# Minibinder designs against an MSMEG_0570 family protein

The binder covers a patch of a gammaproteobacterial MSMEG_0570 family protein made up of the N-terminus, part of a strand, and two helical stretches with the loop between them. This surface mixes aromatic and small side chains with a few charged ones. All structures and outcomes described here come from computation and have not been checked by measurement.

Target sequence: MPAVNFTLIWPDGEQAQYYSPSTVIYQHLEAGTSYSQRDFGERIRQALTRASDRVQERFGYACSAASAELATLETKLKQLHTQKISGEIQVLEFRQ

Starting binder, 64 residues: SPEIYARLRALVAEAPAEDREALAERLERIRGDPEFIEFIYNHIKYMKNNGLDYVAEMRRLLGL

The starting binder docks mainly through helix 3. Its E35 forms a salt bridge with target R58, and its E38 and N42 lie against the target's N-terminus. Binder F36 and F39 cover a patch formed by target V55, F59 and Y61, while binder H43 and Y46 hydrogen bond to target S64 and E69, respectively. From helix 4, binder E57 reaches target S64 and binder L61 rests on target Y61.

Every replacement is in the binder, and each design is built on and compared with the best design so far.

## D33R/Y54P

If D33R/Y54P is made, the binder is predicted to bind the target better than the starting design does. Loop residue D33 has no lasting target contact, and the arginine only grazes target F59. Position 54, in helix 4, stays off the interface as either tyrosine or proline, while binder M47 comes to rest on target A65. These small changes do little to explain the gain, and neither replacement can be credited alone. Both are carried forward.

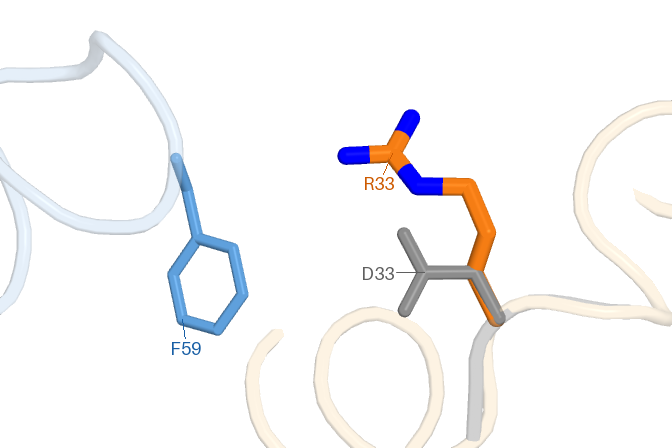
D33R beside target F59, with the old side chain in gray, the new one in orange and the target in blue. Each close-up shows one of several predicted models, with close polar atoms joined by dashes; a bond that most other predictions lack is treated as absent in the text.

## F36E

The predicted affinity of F36E is an improvement over the best design so far. In helix 3, the phenylalanine lies against target F59 and Y61. The glutamate keeps the contact with F59 and hydrogen bonds to Y61, and binder R60 gains a hydrogen bond to the backbone of target A62. A tyrosine offers a hydroxyl as well as a ring, so a side chain that can accept a hydrogen bond may suit this spot better than a purely nonpolar one. F36E is kept.

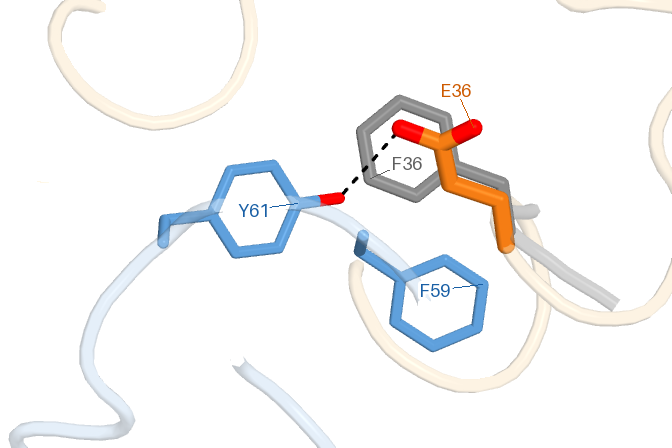
F36E with target F59 and Y61.

## R33E

R33E may render the binder more potent than the best design so far, according to the prediction. Neither side chain holds a steady target contact in this comparison, though binder F39 now also reaches target P21. The effect is probably indirect. Charge alone is a poor explanation, since the starting aspartate is negative too. E33 is carried forward.

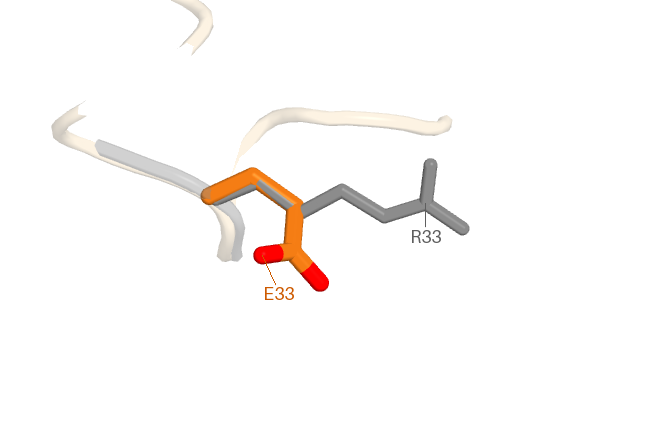
R33E, with no target residue near enough to be drawn.

## L62I

If L62I is tested, it is expected to come out far behind the best design so far. The leucine, in helix 4, has no stable target contact, and the isoleucine just brushes target Y61. Binder E36 and I40 gain contact with that tyrosine, but binder E38 loses its packing on target M1 and binder Y46 leaves target A68. Isoleucine branches close to the backbone and suits helices less well, so it may disturb how the binder seats. L62 stays.

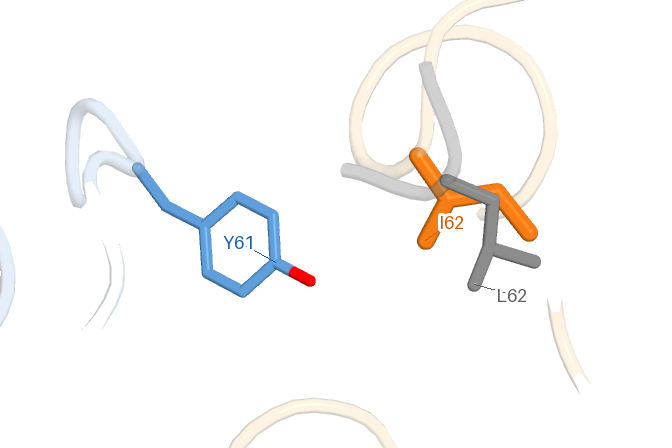
L62I next to target Y61.

## H43F/I44T/Y46Q/N50R

Mutant H43F/I44T/Y46Q/N50R has enhanced target binding in the model. All four positions are in helix 3. H43 lies along target C63, S64 and A65 and hydrogen bonds to S64, whereas F43 rests only on A65. Q46 keeps the tyrosine's contact with target Y19 and a hydrogen bond to target E69, but gives up A65 and A68. Position 44 remains off the interface.

Where N50 has no steady contact, R50 lies on target A68, forms a salt bridge with E69 and hydrogen bonds to T72. Elsewhere, binder E36 and I40 settle on target Y61 and binder E38 on target P2, while binder E57 and R60 lose their hydrogen bonds to the target. The arginine's reach and charge plausibly help, but this design cannot separate the four replacements. All are kept.

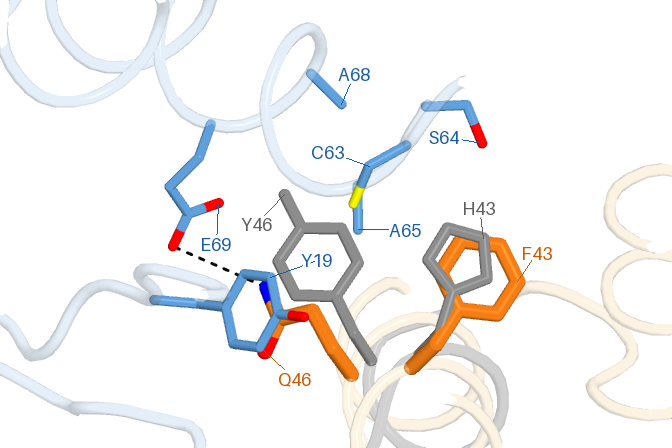
Y46Q and H43F with target Y19, C63, S64, A65, A68 and E69.

## E35Q

If E35Q is made, the binder is predicted to bind much worse. E35, in helix 3, forms a salt bridge with target R58 and a backbone-to-backbone hydrogen bond with target M1. With glutamine, the model finds no reliable way to dock the binder. The two side chains are nearly the same shape, which suggests that the negative charge is what matters. E35 is retained.

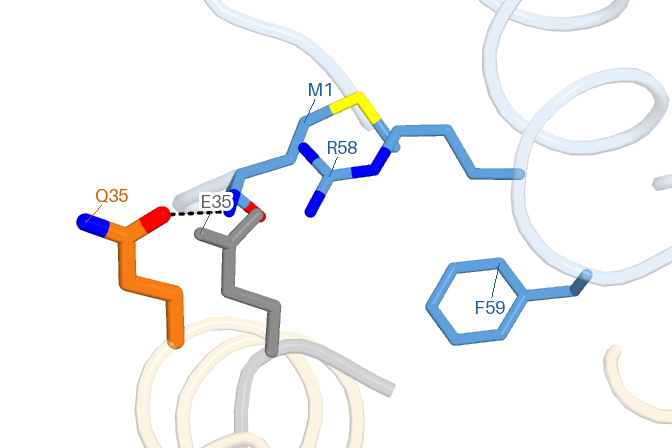
E35Q with target M1, R58 and F59.

## E35S

The computed affinity of E35S shows a steep decline from the best design so far, and the binder's placement is again uncertain. Serine is short and neutral, so it cannot replace the salt bridge to target R58. Its backbone could in principle still bond to target M1, but that appears not to be enough. The replacement is dropped.

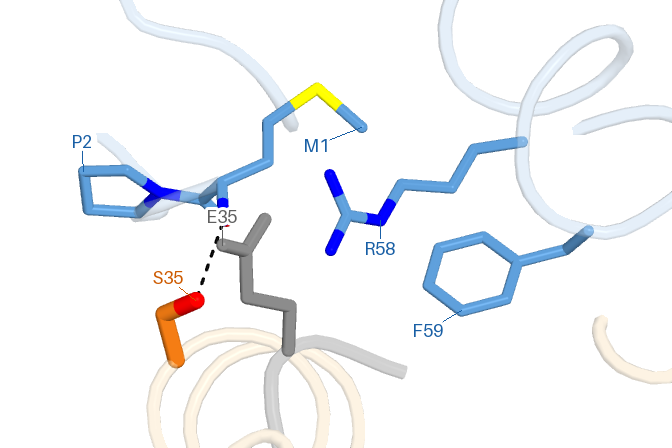
E35S with target M1, P2, R58 and F59.

## E35I/F39Y/N42G/L62M

E35I/F39Y/N42G/L62M is predicted to render the binder far less potent, and no trustworthy complex emerges. Isoleucine removes the charge facing target R58. Tyrosine adds a hydroxyl to binder F39, which nestles among target P21, V55, F59, Y61 and C63. Glycine removes the side chain resting on target A3 and tends to loosen helices. Methionine replaces L62, which by now leans on target Y61. Losing E35 could account for the result, so the other three cannot be judged. None is kept.

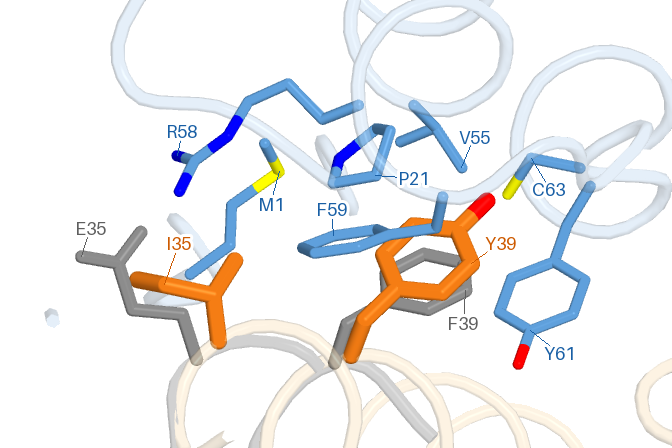
F39Y and E35I laid onto the earlier design's pose, with target M1, P21, V55, R58, F59, Y61 and C63.

## L61F

If L61F is tested, it should fall well behind the best design so far, the model predicts. The leucine in helix 4 sits on target Y61, but the phenylalanine lies on target A65 and the whole binder shifts. Binder E35 and E38 lose their hold on target M1. New contacts form between binder E35 and target F59, binder N42 and the M1 backbone, and binder F43 and target Y19, but they apparently do not compensate. The ring may be too bulky for the leucine's place, and L61 stays.

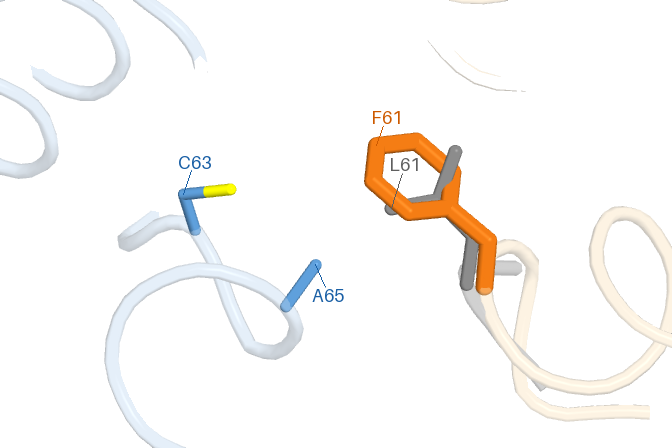
L61F with target C63 and A65, the old binder laid onto the new pose.

## F43L

Mutant F43L has sharply diminished target binding in the prediction, with no dependable docking arrangement. F43 rests on target A65, and leucine is also hydrophobic but smaller and branched. Since histidine serves here in earlier designs, a flat ring may be what fits against this stretch of small target residues. F43 is retained.

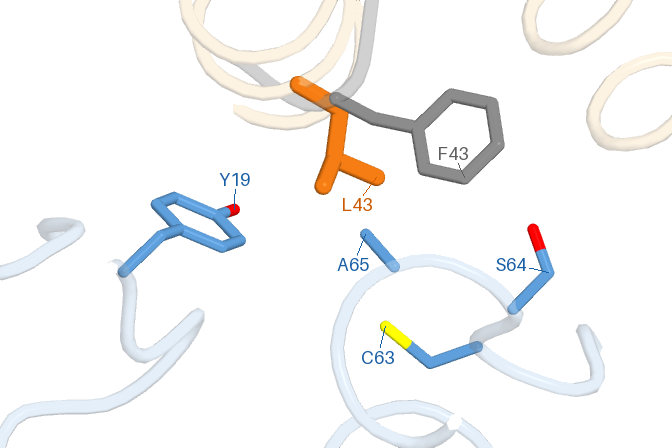
F43L with target Y19, C63, S64 and A65.

## E36Y/F39W/I40W/Q46K

If E36Y/F39W/I40W/Q46K is made, predicted binding is far worse, and the model cannot place the binder with confidence. Binder E36, F39 and I40 all touch target Y61, so enlarging them together probably crowds that patch. Lysine could in principle pair with target E69, but it replaces a glutamine that already hydrogen bonds there and touches target Y19. The loss cannot be assigned to any one replacement, and all are discarded.

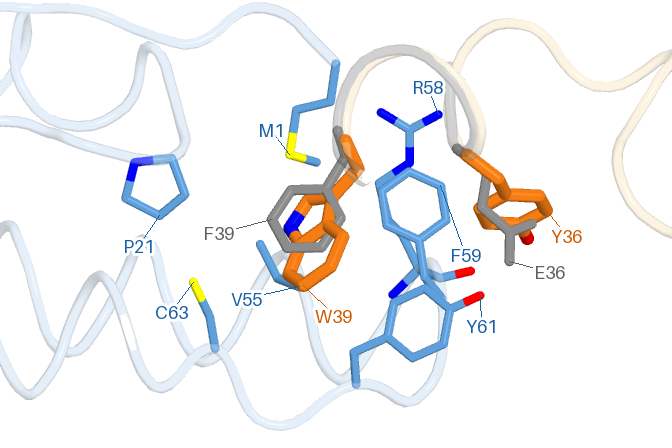
F39W and E36Y laid onto the earlier design's pose, with target M1, P21, V55, R58, F59, Y61 and C63.

## R50N

The modelled affinity of R50N marks a large decline from the best design so far, and no convincing pose remains. Asparagine lacks the charge to pair with target E69 and the length to span A68 and T72 as arginine does. This reversal isolates one of the four replacements made together earlier and indicates that the present interface depends on R50. Earlier designs dock with N50, perhaps because their larger Y46 covers more of this target helix. R50 stays.

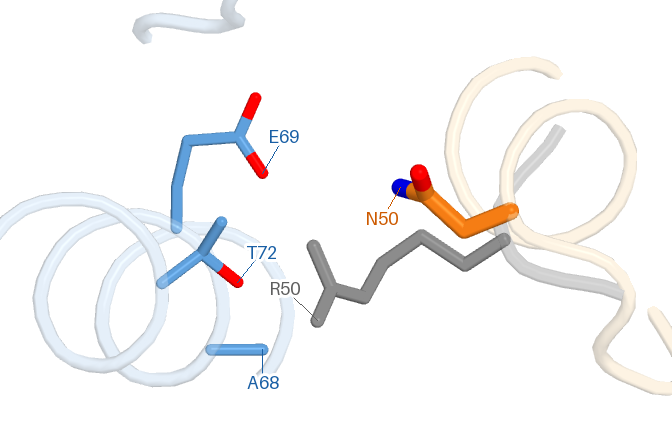
R50N laid onto the earlier design's pose, with target A68, E69 and T72.

## I30L

I30L may leave the binder about as potent as the best design so far, going by the model. Position 30 is in helix 2, and either side chain only skims target Y61. Binder M47 loses its contact with target S64 at no evident cost. This peripheral position seems to tolerate a conservative swap, but with no gain, I30 is kept.

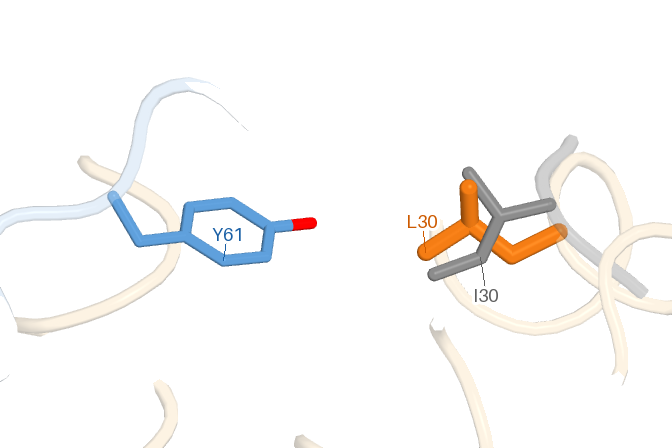
I30L near target Y61.

## Q46H/M47Y/R50N/L61F

If Q46H/M47Y/R50N/L61F is tested, it is expected to trail the best design so far by a wide margin, and its docking is unresolved. Histidine replaces the glutamine that meets target Y19 and E69, and tyrosine replaces the flexible methionine lying on target S64 and A65. R50N removes the salt bridge to target E69, and L61F enlarges a side chain resting on target Y61. Those last two are each very costly alone, so little can be learned about Q46H or M47Y. None is carried forward.

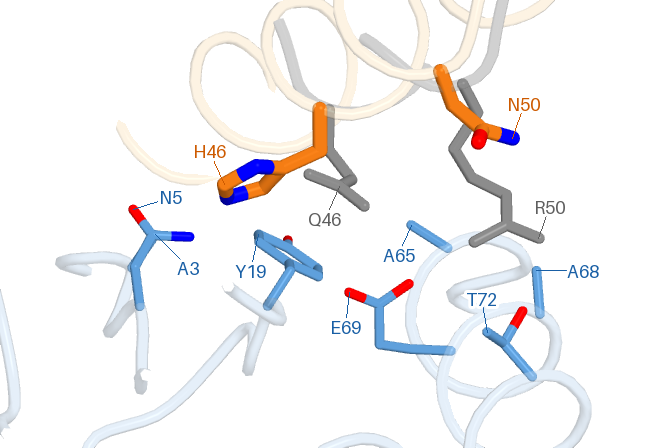
Q46H and R50N laid onto the earlier design's pose, with target A3, N5, Y19, A65, A68, E69 and T72.

## E38N

Mutant E38N is computed to have greatly diminished target binding, without a credible pose. E38, in helix 3, lies along target M1 and P2 and hydrogen bonds to the M1 backbone. Asparagine is shorter and uncharged, so it may fail to reach that backbone. It would also lose any attraction to the positively charged amino terminus. E38 stays.

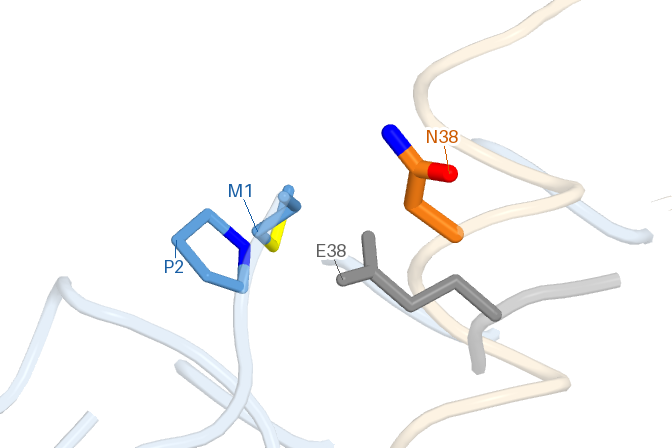
E38N with target M1 and P2.

## E38W

If E38W is made, the binder is predicted to bind much worse, and again its position cannot be settled. Tryptophan offers ample surface for target M1 and P2 but has no carboxylate to accept the backbone hydrogen bond. Together with E38N, this suggests that neither bulk nor polarity alone substitutes for glutamate. The replacement is not kept.

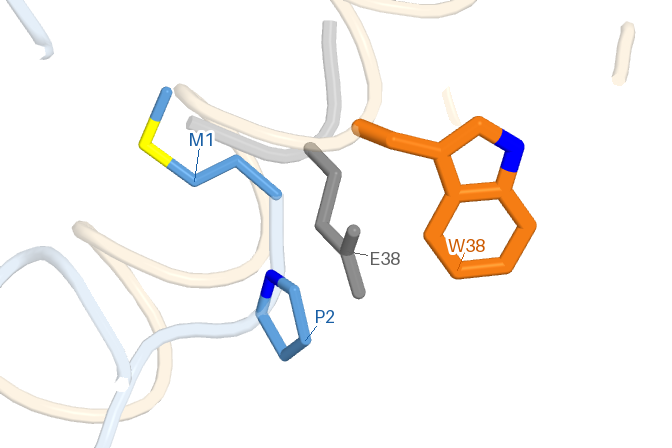
E38W with target M1 and P2.

## Final design

The best design overall is the one reached with H43F/I44T/Y46Q/N50R. Relative to the start, it carries D33E/F36E/H43F/I44T/Y46Q/N50R/Y54P. It is predicted to bind far better than the starting binder, and its interface is modelled with confidence.

Final sequence: SPEIYARLRALVAEAPAEDREALAERLERIRGEPEEIEFIYNFTKQMKNRGLDPVAEMRRLLGL

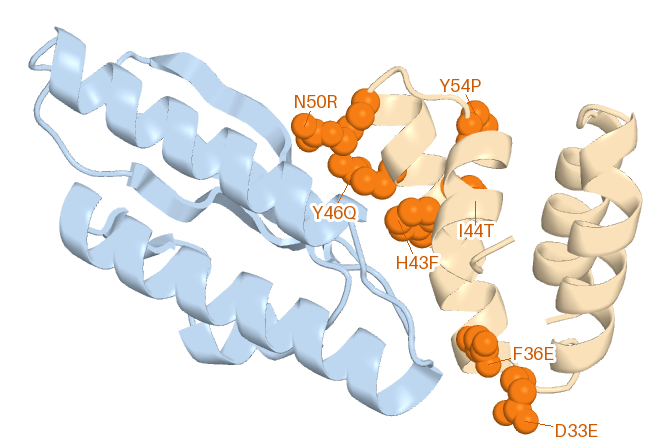
The final complex, with the target in pale blue, the binder in pale orange and the side chains that differ from the start as orange spheres.

## What this target wants from a binder

The predictions favor a helix held by charged side chains at both ends. At one end, binder E35 pairs with target R58 and binder E38 holds the target's N-terminus. At the other, binder R50 engages target A68, E69 and T72, with binder Q46 also bonding to E69.

Between them, the favored design places binder F39 among target P21, V55, F59, Y61 and C63, although that residue is never varied alone. The predictions prefer glutamate to phenylalanine at binder position 36, where it can hydrogen bond to target Y61, and phenylalanine to leucine at position 43, over target A65. Leucines at binder positions 61 and 62 complete the packing around target Y61.

The predictions argue against neutralizing E35 or E38, shortening R50 to asparagine, or putting phenylalanine at 61 or isoleucine at 62. Adding several large aromatics at once around target Y61 also looks risky.